# Shaping a nanobody against an IS110 family transposase

The target is an IS110 family transposase from Alphaproteobacteria, and the sequence used here may be just one domain of it. The binding site spans a helical stretch, several strands and the neighbouring loops. The binder is a nanobody (VHH) of 118 residues, with three binding loops, CDR1 to CDR3, on a supporting framework.

Target sequence: MDQNSTIIAVVELSQSSWLVAGMLPGVERQPRKKLEPNPERLLGLLHRWRDEAVKASRTITRIALAFEAGRSPPRYRVEENL

Starting nanobody: QVQLQESGGGLVQPGGSLRLSCIASGRTDSTDAIGWFRQVPGKERTFVSGIFLIIGYPYYVNSVKGRFTISRDRAKNTVYLQMNSLKPEDTAVYYCAALDFSRLREYWGQGTQVTVSS

Computed backbone of the complex, before any changes:
């Protein structure tokens, strides 16, 4: 996995909120956001994070997602065609 | 691409029930979540309930908790919204959406009308 072109997002799901932590290439801090449970809010956040990485002069070729809810094992999804 | 077809809308009295269906076809293996949204003319489309497919975990807005239940039939590529104890304020066009977070894509059905009226 090329860390210079991959956004990693970890989504911690609960019934009241979604906590999202990101690792963006070219961005020093790891952004975190608390979202109301609404998948369009999550999609919008990921759009913004890709834009932030692009502003830091990175080409983003994939977003890797991990979803975690309660006691369930984390589930991962990686997509290469942005 | 993902194609979505909603069905199950109609006219119902307050307190009644309806079951909406969202049948997905095409490239469905890239979908992270299926969500139900609703829209009243002149207003923004709002989230109602959704399910993350990989993890099988449902979510509801507070106004429908306890009244609506989202479920999935994996074999039929269908997501259902069981709507009980319907109220006039539930009247709207209901849309299902398929969300591909990794590709930053969303796909929408054409909508099904739900009318709750005496």
């Amino acid at each position: 996995m090329d860390q210079n072109s991959t956004i990693i997002a970890v989504v911690e799901l609960s019934q009241s909120s979604w906590l999202v932590a990101g690792m963006l290439p070219g961005v020093e801090r790891q952004p975190r956001k608390k979202l109301e449970p609404n998948p369009e809010r999550l999609l919008g956040l990921l759009h913004r994070w890709r834009d932030e990485a692009v502003k830091a002069s990175r080409t983003i070729t994939r977003i890797a997602l991990a979803f975690e809810a309660g006691r369930s094992p984390p589930r991962y999804r990686v997509e290469e065609n942005l | 691409q993902v194609q979505l077809q909603e069905s199950g809308g109609g006219l119902v009295q307050p307190g009644g029930s309806l079951r909406l269906s969202c049948i997905a076809s095409g490239r469905t293996d890239s979908t992270d979540a299926i969500g139900w949204f609703r829209q009243v003319p002149g207003k923004e489309r709002t989230f109602v309930s959704g399910i993350f497919l990989i993890i099988g975990y449902p979510y509801y807005v507070n106004s429908v908790k306890g009244r609506f239940t989202i479920s999935r039939d994996r074999a039929k590529n269908t997501v259902y919204l069981q709507m009980n104890s319907l109220k006039p304020e539930d009247t709207a066009v209901y849309y299902c959406a398929a969300l591909d977070f990794s590709r930053l894509r969303e796909y929408w059905g054409q909508g099904t009308q739900v009318t709750v009226s005496s």

Every structure and binding effect described here is a computed prediction, not a measurement. Residues are numbered sequentially along each chain, without an antibody numbering scheme. Replacements are always in the binder, and each variant is compared with the working design, the best one so far.

## CDR3 along the target's helix and strands

Q: Are Leu104His and Glu106Leu together expected to increase affinity for the target?

A: No; a large decrease is expected. In CDR3, Leu104 rests against target Leu43, Leu46, His47, Arg50 and Ile63, while Glu106 touches Leu43 and sits near the like-charged target Glu40. The variant has no reliable placement on the target. Polar histidine may suit that largely oily patch poorly, though either replacement could be responsible.

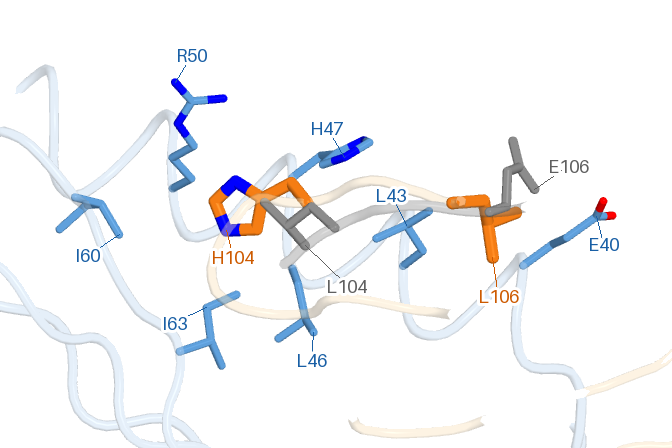
Leu104His and Glu106Leu near target Glu40, Leu43, Leu46 and His47, with old side chains gray, new ones orange and target residues blue. Each close-up shows one of several predicted models, with close polar atoms joined by dashes; the description keeps to bonds found in a majority of the models.

Q: What happens to predicted affinity when Phe101Trp and Leu104Trp are introduced?

A: It falls sharply. Phe101, also in CDR3, nestles among target Pro39, Leu42, Leu43, Leu46 and Leu65. With both tryptophans, no convincing complex emerges. They keep the hydrophobic character but add bulk, perhaps more than these adjoining spaces can hold.

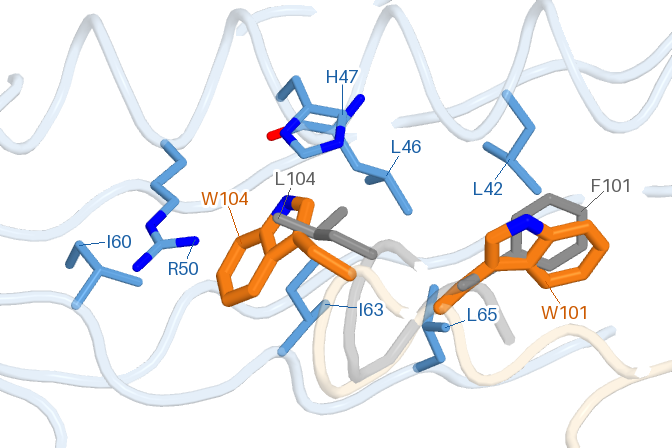
Phe101Trp and Leu104Trp with target Leu42, Leu46, His47, Ile63 and Leu65.

Q: Would a variant with Asp29Tyr and Ser102Phe be predicted to bind better or worse than the working design?

A: Much worse, by prediction. CDR1 position 29 only grazes target Arg77 with either side chain. In CDR3, Ser102 hydrogen-bonds to Arg77, whereas Phe102 lies across target Ile63, Leu65, Arg77, Val78 and Glu79. The added contact does not explain the drop, although the ring might crowd the loop against the strands.

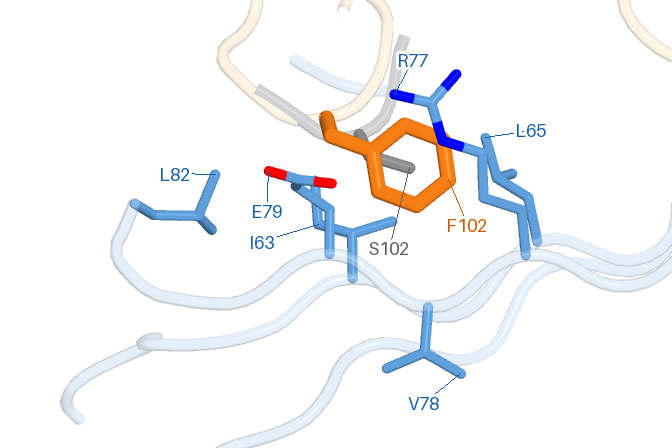
Ser102Phe with target Ile63, Leu65, Arg77 and Glu79.

Q: Where does Phe101Gln with Glu106Met belong: predicted stronger binder, weaker binder or no change?

A: A far weaker predicted binder. Gln101 gives up phenylalanine's hydrophobic packing and just brushes target Ile63 and Leu65. The binder shifts, with Met106 against target Pro39 and Glu40 and binder Leu99 reaching target Leu43. Methionine removes a charge repulsion, so losing the ring at 101 seems the likelier cause.

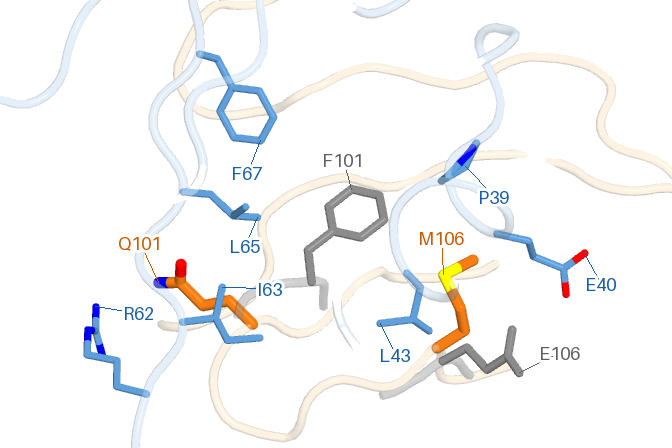
Phe101Gln and Glu106Met with target Pro39, Glu40, Leu43, Ile63 and Leu65.

## Where CDR2 and CDR3 meet the target

Q: Is the variant with Tyr57Phe and Ser102Gly predicted to be the better binder?

A: Yes, it is predicted better, and it becomes the working design. In CDR2, Tyr57 hydrogen-bonds to target Gln15 and touches Ala69; Phe57 instead settles against target Leu13, Ser14 and Ala69. Gly102 drops serine's bond to Arg77 and only skims the target, and framework Phe47 loses contact with target Pro37. Better ring packing or a more flexible CDR3 could account for the gain, but the two are not separated.

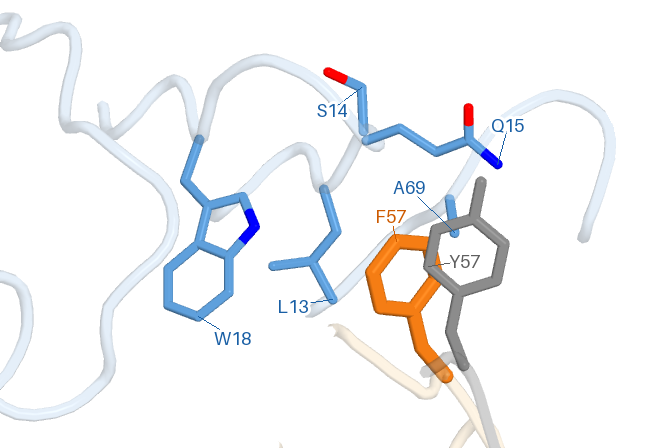
Tyr57Phe with target Leu13, Ser14, Gln15 and Ala69.

Q: Are Phe52Asn and Leu99Pro together predicted to be deleterious to binding?

A: Yes, severely so in the prediction, which finds no dependable binding arrangement. Phe52 in CDR2 normally lies on target Leu13, Trp18 and Phe67, and Leu99 in CDR3 on target Pro39. Small, polar asparagine is a poor match for that hydrophobic surface, and proline may distort CDR3; either could be to blame.

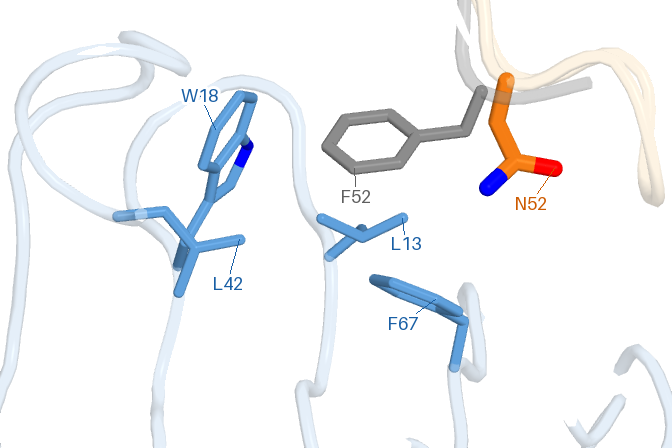
Phe52Asn, overlaid on the working design's pose, with target Leu13, Trp18, Leu42 and Phe67.

Q: Is Leu99Tyr expected to increase affinity?

A: Yes, an increase is expected, and Tyr99 joins the working design. Leucine reaches only target Pro39, while tyrosine covers Pro39, Glu40 and Leu43. As the sole replacement, it earns the credit. Its broad ring and polar tip plausibly suit a stretch of helix that mixes hydrophobic and charged groups.

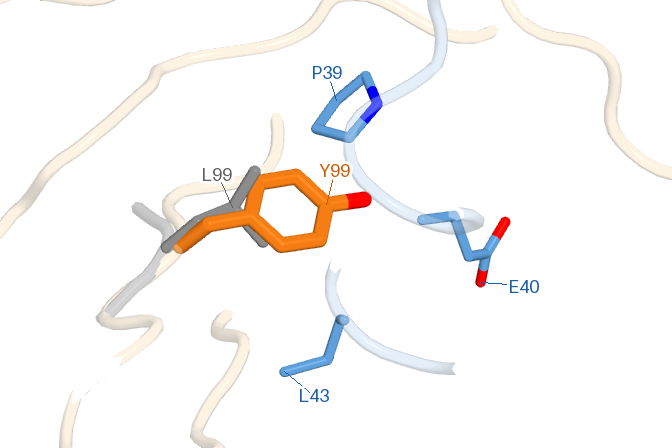
Leu99Tyr with target Pro39, Glu40 and Leu43.

## Around the target's strands

Q: What happens to predicted affinity with Ser30Asn and Gly102Val?

A: It holds steady, so the working design stays. In CDR1, Ser30's faint contact with target Arg77 becomes a backbone hydrogen bond from Asn30. Val102 fills in against target Ile63, Leu65 and Arg77 through Glu79. Elsewhere, binder Ile55 gains target Phe67 and binder Leu104 loses target Leu82. A modest side chain seems to fit at 102, with no net benefit in this pairing.

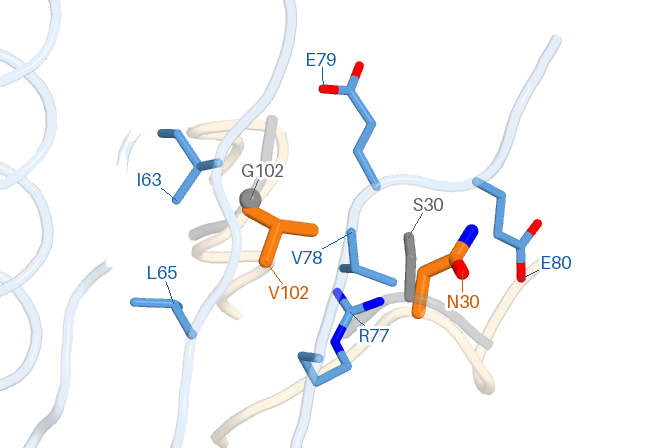
Ser30Asn and Gly102Val with target Ile63, Leu65, Arg77 and Glu79.

Q: Would the Ile55Val variant be predicted to bind better or worse?

A: Neither; it is predicted about the same and is not kept. Ile55 in CDR2 touches target Glu68, Ala69 and Arg75. The shorter valine keeps Ala69 and Arg75 and swaps Glu68 for Phe67, suggesting that the exact fit matters little here.

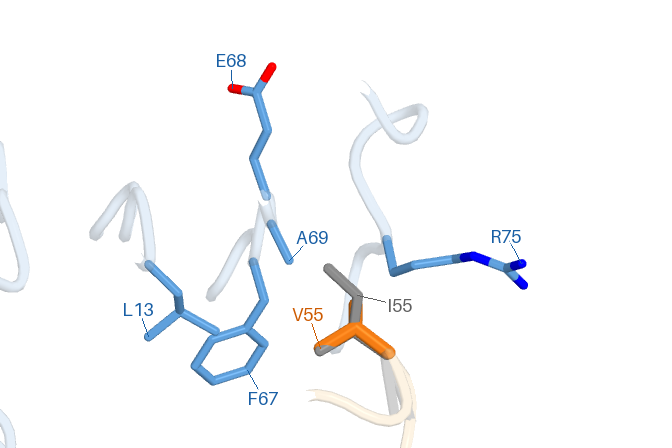
Ile55Val with target Phe67, Glu68, Ala69 and Arg75.

Q: Does Asp32Glu with Gly102Phe count as a predicted stronger binder, a weaker one or no change?

A: A weaker predicted binder. Asp32 in CDR1 touches target Phe67 and forms a salt bridge with Arg77, but the longer Glu32 holds no lasting contact. Phe102 presses on target Ile63 and Val78 through Glu80, and binder Leu104 gains a backbone hydrogen bond to target His47. This is another setback involving a ring at 102, though the changed acid may contribute.

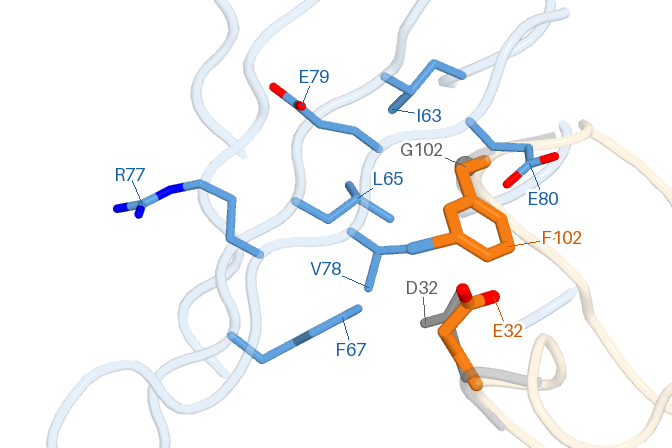
Asp32Glu and Gly102Phe with target Ile63, Phe67, Arg77 and Glu79.

Q: Is the variant with Ile55Leu and Arg105Asp predicted to be the better binder?

A: No, it is predicted comparable, and neither replacement is kept. Leu55 trades target Glu68 and Ala69 for Phe67 while retaining Arg75, and binder Phe101 also picks up Phe67. CDR3 position 105 hardly meets target Leu43 before or after, which may be why reversing its charge is tolerated.

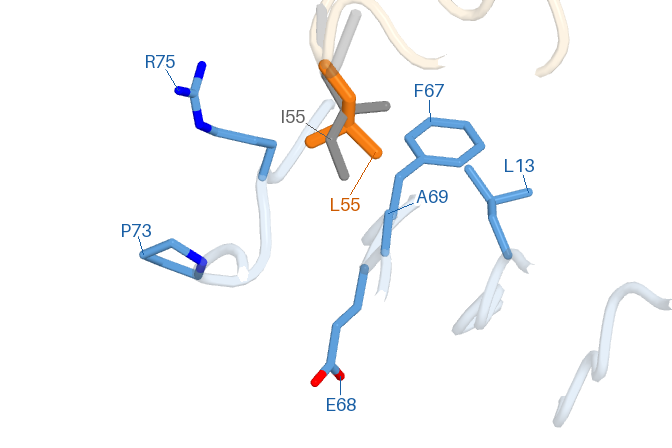
Ile55Leu with target Phe67, Glu68, Ala69 and Arg75.

## Charges in CDR1 and CDR3

Q: Is the combination of Asp32Asn and Leu104Glu predicted to harm binding?

A: Yes, the predicted harm is large, and the binder cannot be placed with confidence. Asn32 lacks the charge that pairs with target Arg77. Glu104 puts a charge where leucine lies against target Leu43, Leu46, Ile63 and Leu82. Burying an acid there would probably be costly, even with target His47 and Arg50 nearby.

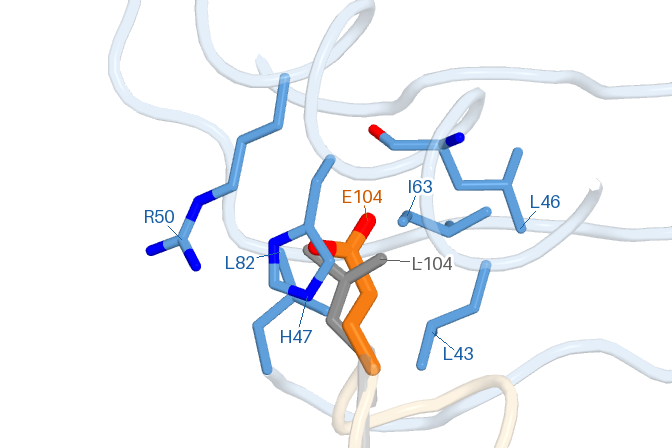
Leu104Glu, overlaid on the working design's pose, with target Leu43, Leu46, His47, Arg50 and Ile63.

Q: Are Arg105Lys and Glu106Arg expected to increase affinity?

A: Yes, an increase is expected, and both enter the working design. Lys105, like arginine, scarcely reaches target Leu43. At 106, arginine gives up the Leu43 contact but forms a salt bridge with target Glu40, where glutamate faced a like charge. Turning repulsion into attraction is the likely reason, although Glu106Arg is not tested alone.

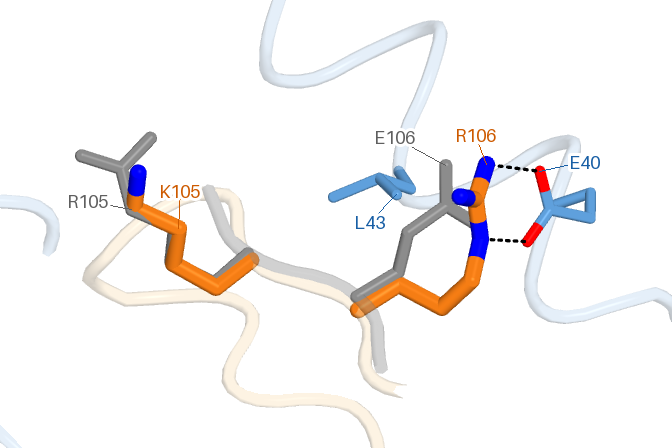
Arg105Lys and Glu106Arg with target Glu40 and Leu43.

Q: What happens to predicted affinity when Asp32Asn is introduced by itself?

A: It holds steady, and Asp32 stays. Asparagine keeps the contact with target Phe67 and exchanges the Arg77 salt bridge for a hydrogen bond to target Glu79. The bridge therefore looks replaceable. That points to Leu104Glu as the main problem in the earlier pairing, though the working design has since changed.

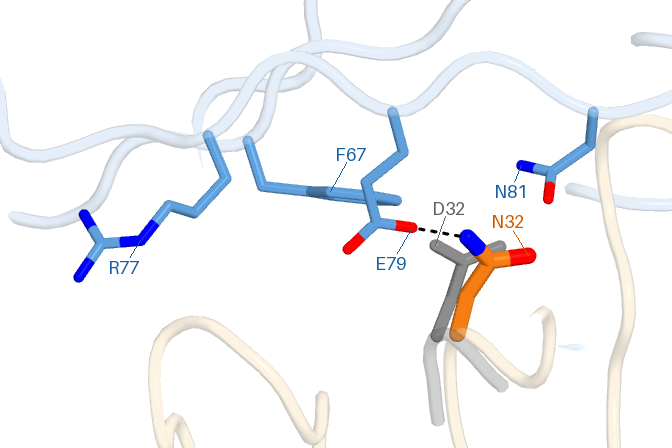
Asp32Asn with target Phe67, Arg77 and Glu79.

## CDR2 and the hydrophobic patches

Q: Would a variant with Phe52Ile and Tyr59Val be predicted to bind better or worse?

A: About the same in the prediction, so it is set aside. Ile52 still meets target Leu13, Trp18 and Phe67, but not Leu42. Val59, also in CDR2, keeps target Trp18 and Pro37 and lets go of Gln15, which binder Phe57 picks up. Binder Leu104 gains a backbone bond to target His47, while framework Phe37 leaves target Glu40. Hydrophobic side chains appear sufficient at 52 and 59, even without rings.

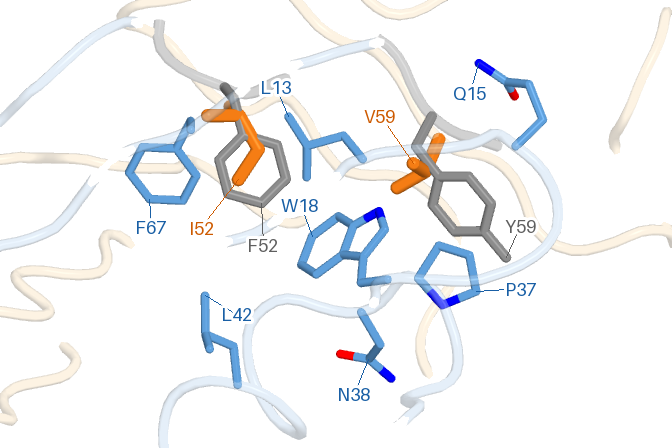
Phe52Ile and Tyr59Val with target Leu13, Trp18, Pro37 and Phe67.

Q: Which predicted bin fits Pro58Ala: stronger binder, weaker binder or no change?

A: No predicted change, and proline is retained. This CDR2 position hydrogen-bonds to target Gln15 through the backbone, which alanine does too. The proline ring seems unnecessary for that bond.

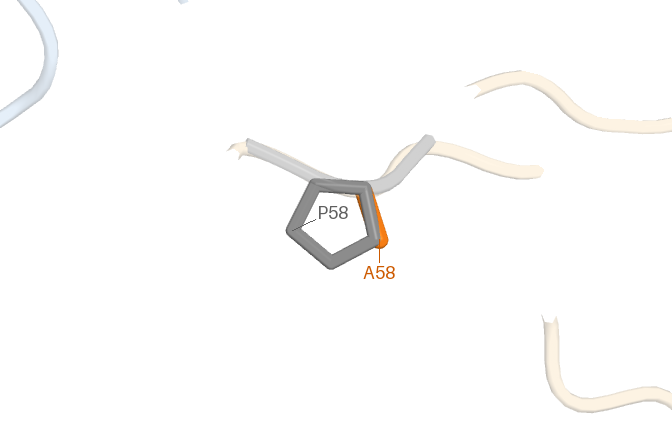
Pro58Ala, with no target residue close enough to be drawn.

Q: Is the variant with Gly102Tyr and Leu104His predicted to be the better binder?

A: No, it is predicted far worse. Where glycine makes only glancing contact, Tyr102 leans on target Ile63, Arg77 and Glu79. His104 keeps target Leu46, His47, Arg50 and Ile63 but loses Leu43 and Leu82, and binder Phe101 loses target Leu65. Bulk at 102 and polarity at 104 may both disturb CDR3's hydrophobic packing.

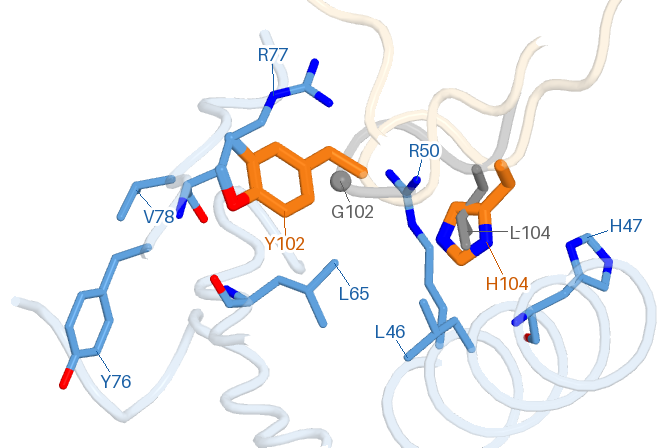
Gly102Tyr and Leu104His with target Leu46, His47, Arg50, Leu65 and Arg77.

Q: Are Ile55Asp and Pro58Ser predicted to be deleterious?

A: No, the pair is predicted neutral and is not adopted. Asp55 rests against target Arg75 as isoleucine does, and Ser58 preserves the backbone bond to target Gln15. Position 55 accepts even a charge, as might be expected at the rim of an interface.

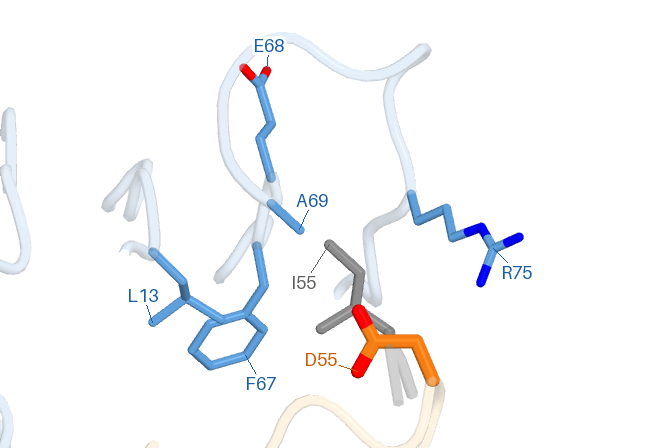
Ile55Asp with target Phe67, Ala69 and Arg75.

Q: Are Phe52His and Phe101Arg expected to increase affinity?

A: No; a steep decrease is expected, with no trustworthy bound structure. Phe52 covers target Leu13, Trp18, Leu42 and Phe67, while Phe101 sits among Pro39, Leu42, Leu43, Leu46 and Leu65. Polar histidine and charged arginine probably suit these oily surroundings badly, though their shares of the loss are unknown.

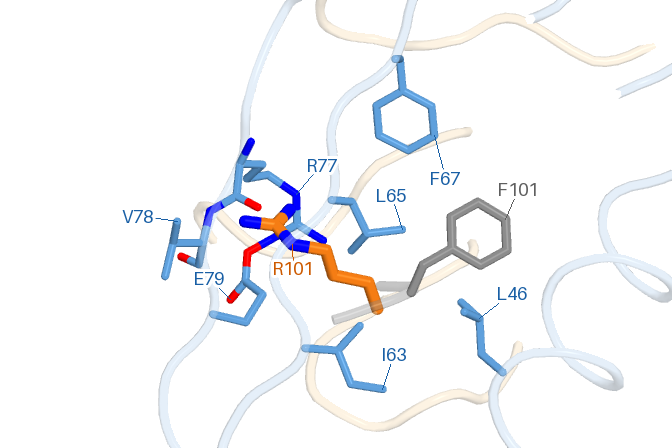
Phe101Arg, overlaid on the working design's pose, with target Leu46, Ile63, Leu65 and Phe67.

## What this target wants from a binder

The best design overall carries Tyr57Phe, Leu99Tyr, Ser102Gly, Arg105Lys and Glu106Arg. It is predicted to bind far better than the starting nanobody, with a confidently modelled interface.

Final nanobody: QVQLQESGGGLVQPGGSLRLSCIASGRTDSTDAIGWFRQVPGKERTFVSGIFLIIGFPYYVNSVKGRFTISRDRAKNTVYLQMNSLKPEDTAVYYCAAYDFGRLKRYWGQGTQVTVSS

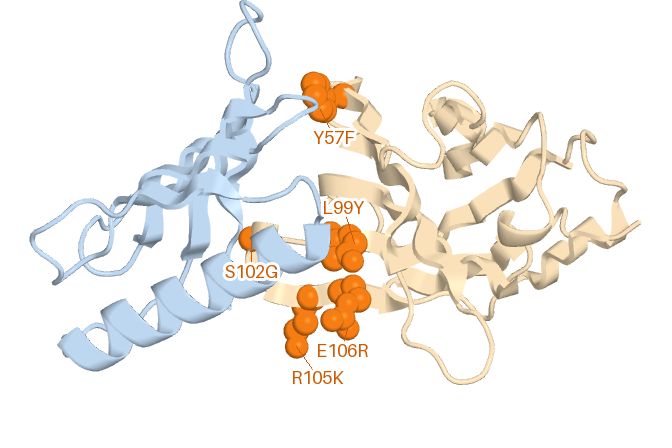
The whole final complex, with the target pale blue, the binder pale orange and side chains that differ from the start as orange spheres.

The predictions favor a hydrophobic core: binder Phe101 and Leu104 against the target's helix leucines and neighbouring strand, and phenylalanine or isoleucine at 52 over target Leu13, Trp18 and Phe67. Every variant with a polar or charged residue at these positions fares much worse, as does the double tryptophan, although each carries two replacements.

Around that core, the predictions favor Tyr99, which in the final model also hydrogen-bonds to target Glu40, and a positive residue at 106 to pair with the same glutamate. Phe57 and Gly102 are favored as a pair. Binder Asp32 and Arg103 form salt bridges with target Arg77 and Glu79, respectively, though asparagine serves about as well at 32. Positions 55, 58 and 105 look permissive, and 59 accepts valine alongside Ile52.

The predictions favor keeping position 102 small, avoiding aromatic rings there despite their added contacts, and keeping polar groups out of the hydrophobic core.